Designing a nanobody against archaeal ribosomal protein L14e

The nanobody covers a surface of the archaeal 50S ribosomal protein L14e formed by the protein's N-terminal tip, a central strand with nearby loops, and a short helix near the C terminus. Nonpolar side chains lie there among polar and charged ones.

Target sequence: MARLYDVGRCCVILRGRRTGKKAVVVDIIDQNFVLITGPPEITGVKRRRMNIDHLLPLNIKLNISKGASDEDVAKVIREQKLEDFFKEQVRIPREYL

Starting binder: EVQLVESGGGLVQPGGSLRLSCAASGRTLRLRVEGWFRQAPGQEREFVALIYRLNGITDYSDSAKGRFTISRDNAKNTVYLQMNSLKPEDTGVYFCAAGKRLDSGNNYWGQGTQVTVSS

Structure prediction before any mutation:
Amino acid sequence: MARLYDVGRCCVILRGRRTGKKAVVVDIIDQNFVLITGPPEITGVKRRRMNIDHLLPLNIKLNISKGASDEDVAKVIREQKLEDFFKEQVRIPREYL
Amino acid sequence: EVQLVESGGGLVQPGGSLRLSCAASGRTLRLRVEGWFRQAPGQEREFVALIYRLNGITDYSDSAKGRFTISRDNAKNTVYLQMNSLKPEDTGVYFCAAGKRLDSGNNYWGQGTQVTVSS
Repeated sequence: MARLYDVGRCCVILRGRRTGKKAVVVDIIDQNFVLITGPPEITGVKRRRMNIDHLLPLNIKLNISKGASDEDVAKVIREQKLEDFFKEQVRIPREYL
Repeated sequence: EVQLVESGGGLVQPGGSLRLSCAASGRTLRLRVEGWFRQAPGQEREFVALIYRLNGITDYSDSAKGRFTISRDNAKNTVYLQMNSLKPEDTGVYFCAAGKRLDSGNNYWGQGTQVTVSS
């Protein structure tokens, strides 16, 4: 499970007001927590620690370095032509939450 | 309460194939991940494959990649493990698991189905 949440992994958030918004893993903190960013200029999601229980991994991985800045992540998202994908919020079925 | 029942195990020659099934019943709400683990005698239980219920994302152990395929039939609430090119080292009891992330202790488990790969 934690093995899926590697640096560059794109995810959908499954908790709170951010549910359905997309984010990118930028660092691994421990077996339960990762550091994510939307980044805010693309998805509105600020850089933050997140429990992987609240993340749905996607089959998309960005080519970024560990600890990449929000600017670098946004640049890679645009280079990989994923900006519209990241801006689209996903409806999460209630049974999944 | 979720109940998981595995089936499809058996004796097969090296190079053969088997398809395991895991039927889930009961309260399957909030299950996010289903998967397969295996355990050989005297060994720790090891991860084989997983699938996310919402989006079908899969992951495999290094030993399973390229030979095994996990899939799900949503209508039947059943998870499958197609095992091809079986080797003697694949021998063991195969357990179905379901839960939030499978790498924690908060999983539901089936009772297991025996797979024996031998000439």

All structures and effects on binding described here are computed predictions, not laboratory measurements. Residues are numbered sequentially along each chain, without an antibody numbering scheme. Each variant is compared with the parent, the best design so far.

1. What does D103W do in the binder's CDR3 loop? Prediction: It is expected to weaken binding. Asp103 touches target Met1 and hydrogen-bonds to the backbone of target Ala2. Tryptophan keeps the Met1 contact but not the bond, and binder Lys100 leaves target Asp53. These losses, or the ring's bulk, may be responsible.

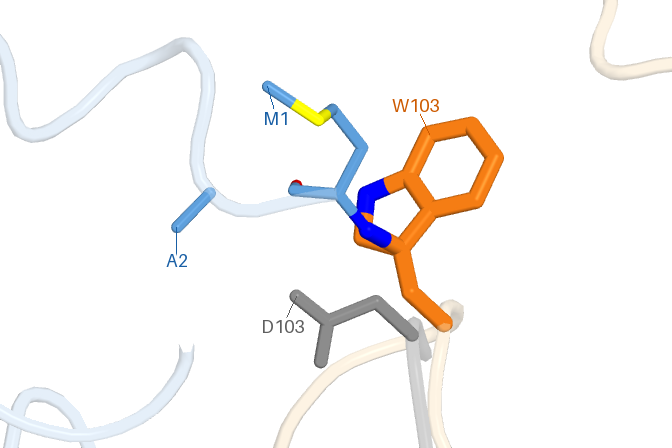
D103W beside target Met1 and Ala2, with the old side chain gray, the new one orange and target residues blue. Here and below, any dashes link polar atoms that lie close in one sampled model; the discussion ignores those that don't recur across predictions.

2. How does R32F fare in CDR1? Prediction: The variant underperforms in silico. Phenylalanine rests against target Tyr96 as arginine does, but cannot replace its hydrogen bond to the backbone of target Asp53. Binder Lys100 also loses Asp53, so a looser hold on that loop may matter in this parent.

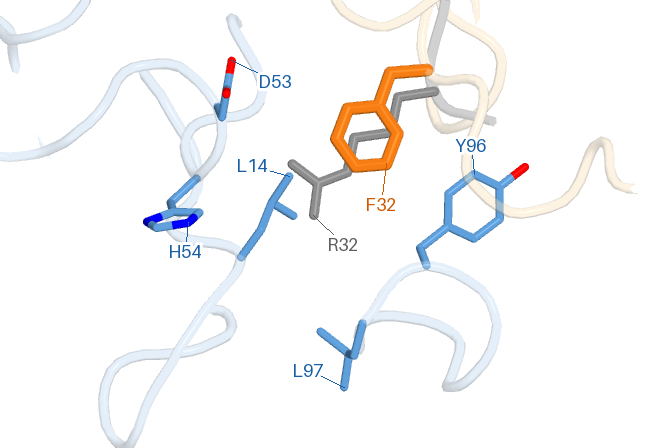
R32F with target Leu14, Asp53 and Tyr96.

3. What follows from L50V in CDR2? Prediction: The variant ranks worse. Leu50 lies against target Met1, whereas the shorter valine only grazes target Leu4. The salt bridge from binder Asp59 to target Arg3 also disappears. Valine probably fits this nonpolar spot less well.

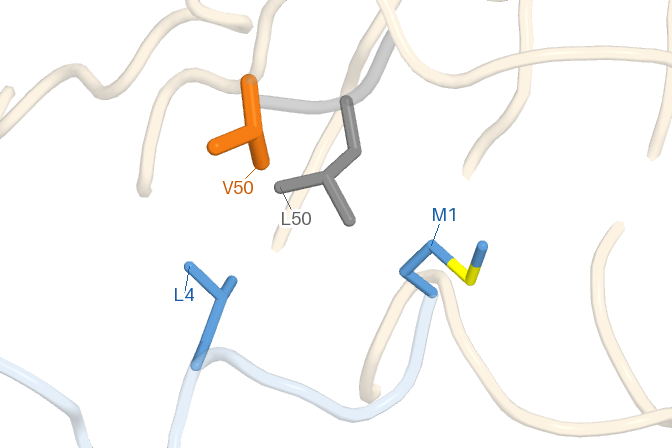
L50V with target Met1 and Leu4.

4. What happens when Y52F removes a hydroxyl from CDR2? Prediction: The variant is expected to be a stronger binder and becomes the parent. The ring stays on target Leu4, Leu56 and Pro57 but gives up a hydrogen bond to target Tyr5, suggesting that nonpolar packing matters more here. Binder Arg101 gains a hydrogen bond to the backbone of target Gln31, while binder Arg32 and Phe47 stop packing against target Tyr96 and Arg3, respectively. The benefit may depend on these surrounding shifts.

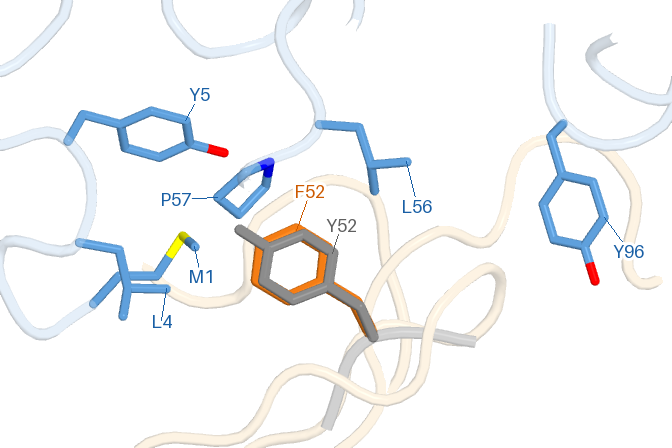
Y52F with target Leu4, Tyr5, Leu56 and Pro57.

5. Does adding a charge to CDR1 through L29R matter? Prediction: The variant ranks about level with the parent, which stays. Arginine contacts target Glu95 as leucine does, without forming a salt bridge. Other shifts may cancel out: binder Arg30 loses target Glu95 and Leu97, binder Arg32 trades target Leu14 for Tyr96, and binder Arg101 reaches target Met1.

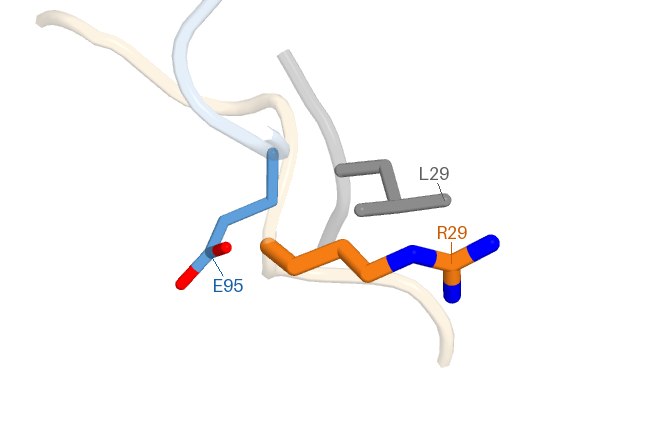
L29R beside target Glu95.

6. How does I57F in CDR2 compare? Prediction: It outperforms the parent in silico and is carried forward alongside Y52F. Isoleucine touches target Pro57 and Asn59, and phenylalanine extends that footprint to Leu4, Arg9 and Leu58. Binder Leu50 also settles against target Leu4. The broad ring appears to cover enough surface to outweigh lost CDR1 contacts with target Leu14, Glu95 and Leu97.

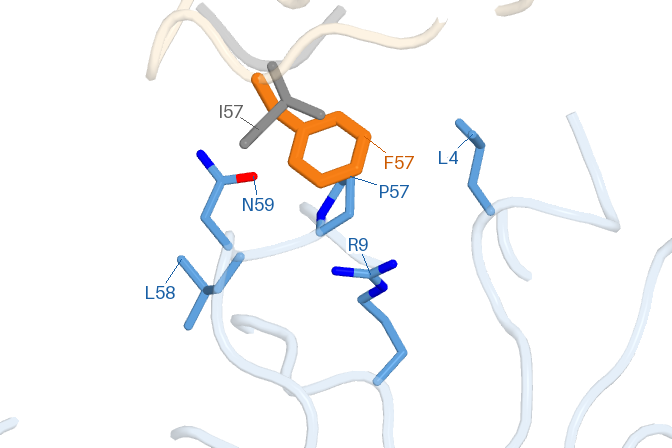
I57F with target Leu4, Arg9, Pro57, Leu58 and Asn59.

7. What is the effect of F52K in CDR2? Prediction: It is expected to weaken binding greatly. Phe52 sits among target Met1, Leu4, Leu56 and Pro57. With lysine, the binder cannot be placed reliably, so its contacts are unknown. Burying a charge among these nonpolar groups would probably be costly.

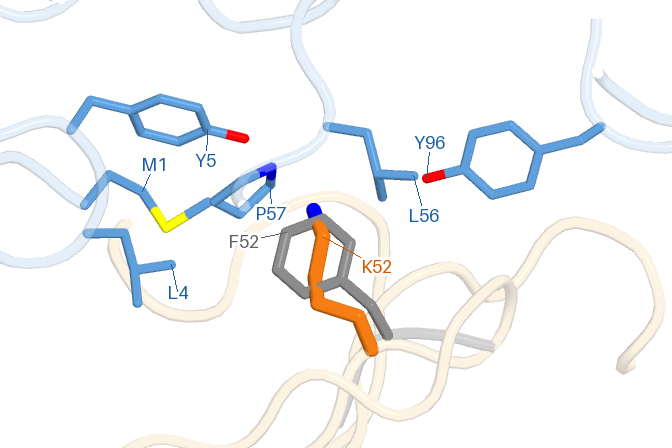
F52K with target Met1, Leu4, Leu56 and Pro57.

8. What if F52Y returns the hydroxyl, now that binder Phe57 is present? Prediction: The ranking hardly moves, and Phe52 stays. Tyrosine regains the hydrogen bond to target Tyr5 and keeps Leu4, Leu56 and Pro57, but loses Met1. Among other shifts, binder Asp59 loses its salt bridge. The preference for phenylalanine thus seems to depend on the parent.

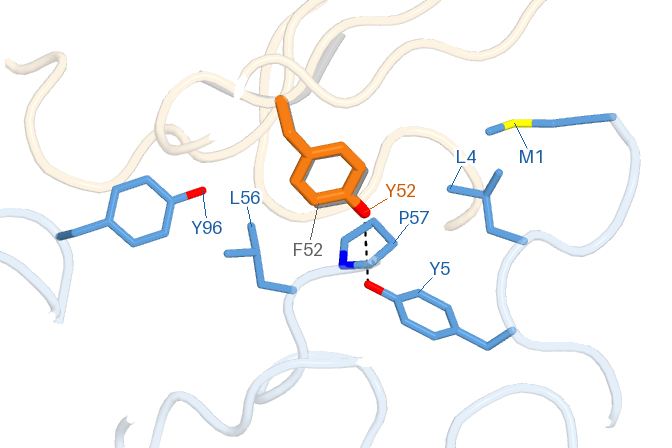
F52Y with target Leu4, Tyr5, Leu56 and Pro57.

9. How does R30Q in CDR1 affect the design? Prediction: Binding is expected to stay much the same. Arg30 only brushes target Glu95 in this parent, and glutamine makes no lasting contact, so there is probably little to lose.

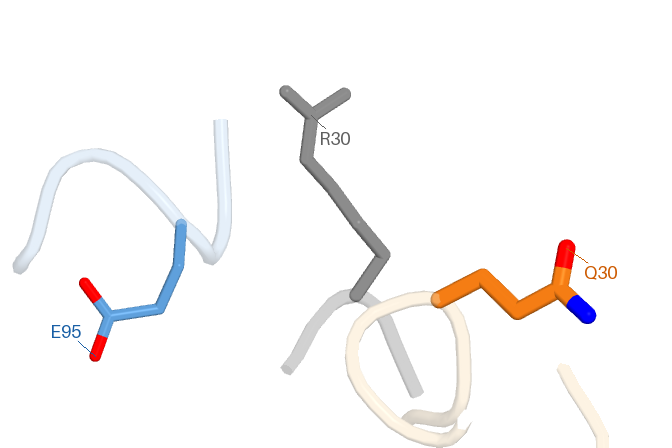
R30Q near target Glu95.

10. What does an aromatic ring do in CDR1 with L29Y? Prediction: The variant performs like the parent in silico. Leucine's contact with target Glu95 fades to a glancing one with tyrosine. Together with L29R, this suggests a tolerant position.

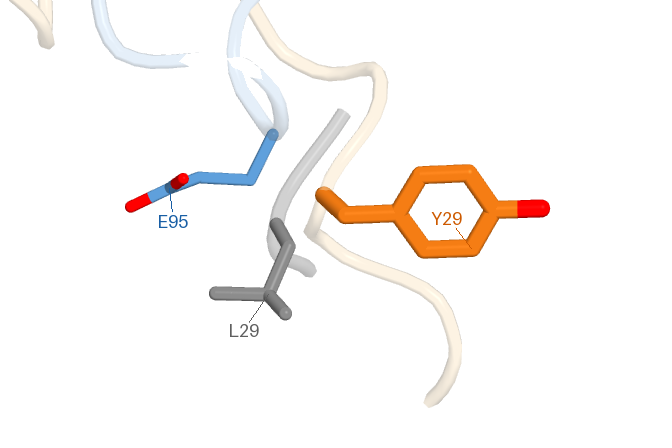
L29Y near target Glu95.

11. Where does D103L in CDR3 rank? Prediction: It roughly ties with the parent and is not kept. Here Asp103 touches target Met1 but has no bond to Ala2 to lose, which may explain the contrast with D103W. Leucine reaches both Met1 and Leu4 of the target, and binder Arg101 gains a hydrogen bond to target Asn51, but binder Phe52 loses Met1.

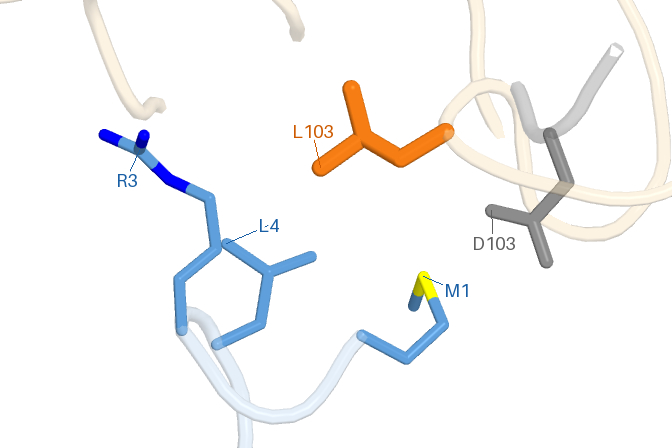
D103L with target Met1, Arg3 and Leu4, the old binder laid onto the new pose.

12. What comes of enlarging the CDR2 ring with F52W? Prediction: The variant is expected to be a much weaker binder. Tryptophan retains target Leu56 and Pro57 but loses Met1 and Leu4. Binder Leu50 also leaves Leu4 and binder Asp59 loses its salt bridge, while framework Phe37 and Phe47 pick up Met1. The larger ring may disturb how the target's N terminus is seated.

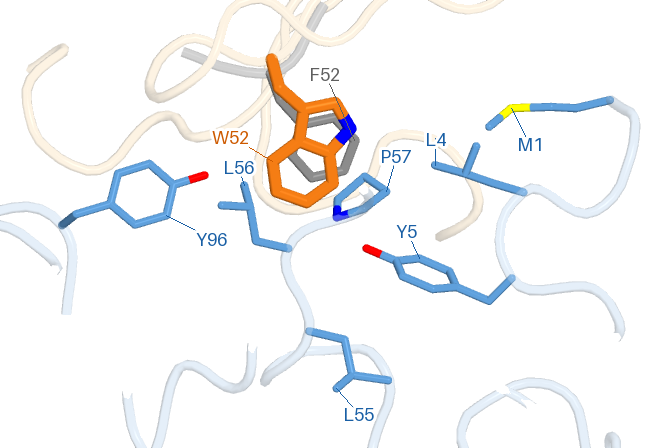
F52W with target Met1, Leu4, Leu56 and Pro57.

13. How does R32F fare in the current parent? Prediction: It ranks about the same. Phenylalanine stays against target Tyr96 but drops arginine's hydrogen bonds to the backbones of target Asp53 and Tyr96. The contacts do not clearly explain why this CDR1 change is tolerated now.

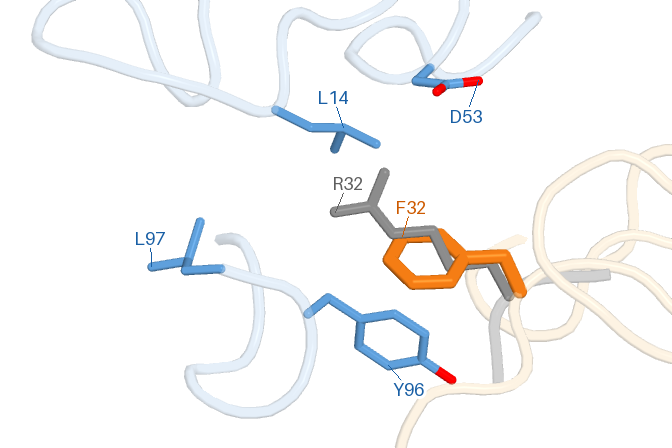
R32F with target Leu14, Asp53, Tyr96 and Leu97.

14. What does the longer side chain of L50M do in CDR2? Prediction: The variant underperforms in silico. Methionine keeps target Leu4 and adds Met1, while binder Arg32 and Arg53 gain target Leu14 and Tyr96, respectively. These gains leave the result unexplained, though L50V also hints that leucine's shape suits this spot.

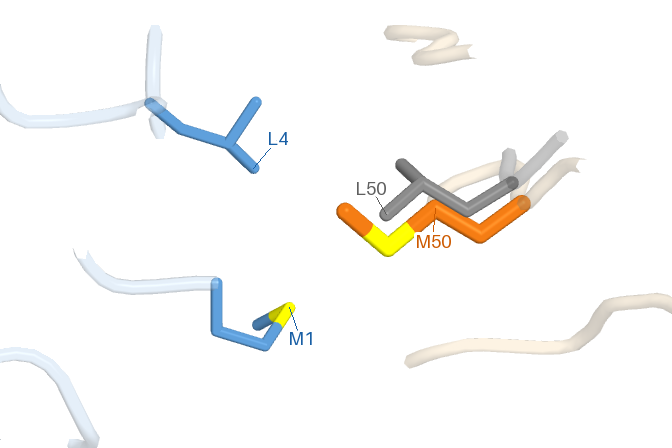
L50M with target Met1 and Leu4.

15. How does L54M, also in CDR2, compare? Prediction: Binding is expected to be similar, and Leu54 stays. Methionine keeps target Leu56, Ile92 and Tyr96 and exchanges Pro93 for Leu14. Either nonpolar side chain seems to serve, even though binder Asp59 loses its salt bridge.

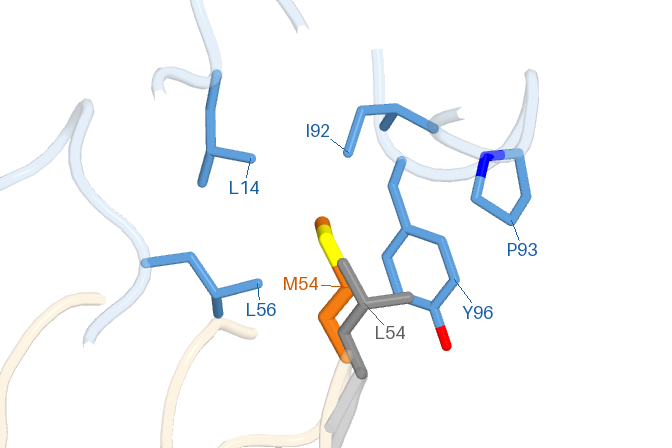
L54M with target Leu14, Leu56, Ile92, Pro93 and Tyr96.

16. What if F52I puts a branched side chain in CDR2? Prediction: The variant ranks worse. Isoleucine holds target Pro57 but loses Met1, Leu4 and Leu56, and binder Leu54 loses target Ile92. Being nonpolar is apparently not enough without the ring's reach.

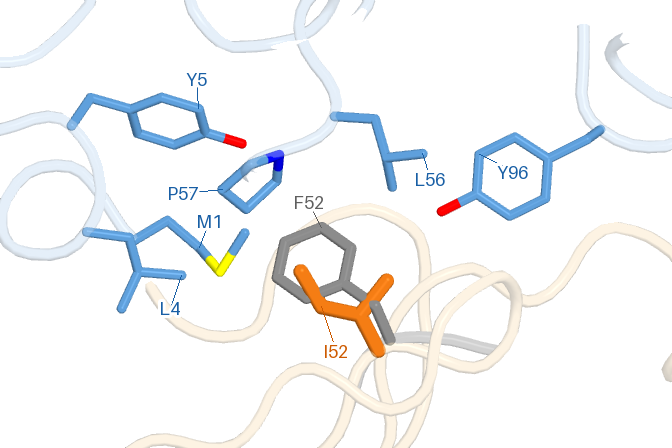
F52I with target Met1, Leu4, Leu56 and Pro57.

17. What does a flexible side chain do in CDR2 with F57M? Prediction: The change is expected to weaken binding. Methionine keeps target Pro57, Leu58 and Asn59 but misses Leu4 and Arg9, and binder Leu50 also loses Leu4. This undoes much of what I57F adds, supporting a role for the ring's breadth.

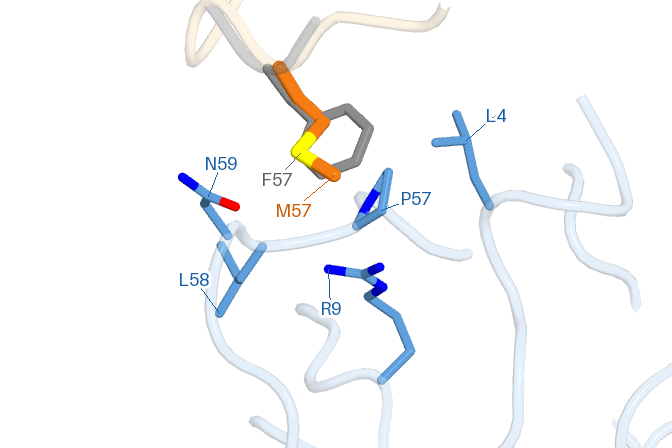
F57M with target Leu4, Arg9, Pro57, Leu58 and Asn59.

The best design overall is Y52F+I57F. It is predicted to bind far better than the starting nanobody, and its interface is modelled with confidence.

Final binder: EVQLVESGGGLVQPGGSLRLSCAASGRTLRLRVEGWFRQAPGQEREFVALIFRLNGFTDYSDSAKGRFTISRDNAKNTVYLQMNSLKPEDTGVYFCAAGKRLDSGNNYWGQGTQVTVSS

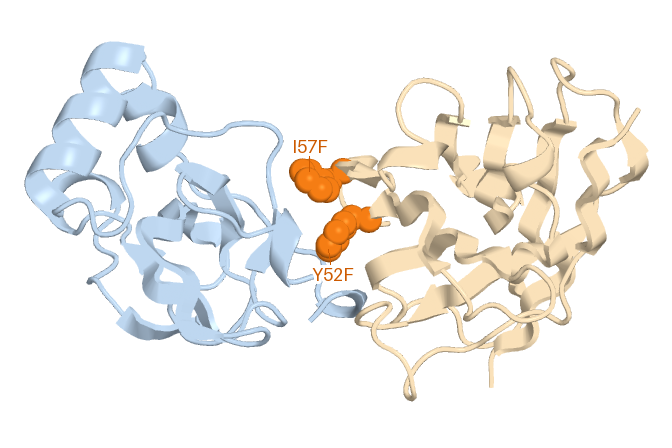
The final complex, with the target pale blue, the binder pale orange and the Y52F+I57F side chains as orange spheres.

The predictions favor a binder whose CDR2 covers the nonpolar surface around target Leu4, Leu56 and Pro57. Binder position 52 calls for a six-membered aromatic ring: phenylalanine, or tyrosine once Phe57 is present. Of the side chains tried, position 57 does best with phenylalanine and position 50 with leucine, while position 54 accepts leucine or methionine.

Polar contacts surround this core. Binder Asn55 and Tyr60 hydrogen-bond to target Pro57 and Arg3, respectively, and binder Arg101 engages target Gln31, Asn32 and Asp53, though no variant changes these positions. The salt bridge from binder Asp59 to target Arg3 disappears in several variants with little predicted cost, and binder positions 29 and 30 appear tolerant.

The predictions argue against lysine, tryptophan or isoleucine at binder position 52, methionine at 50 or 57, valine at 50 and tryptophan at 103, while phenylalanine at 32 is neutral at best. Above all, they favor nonpolar CDR2 side chains whose size and shape match the target's surface.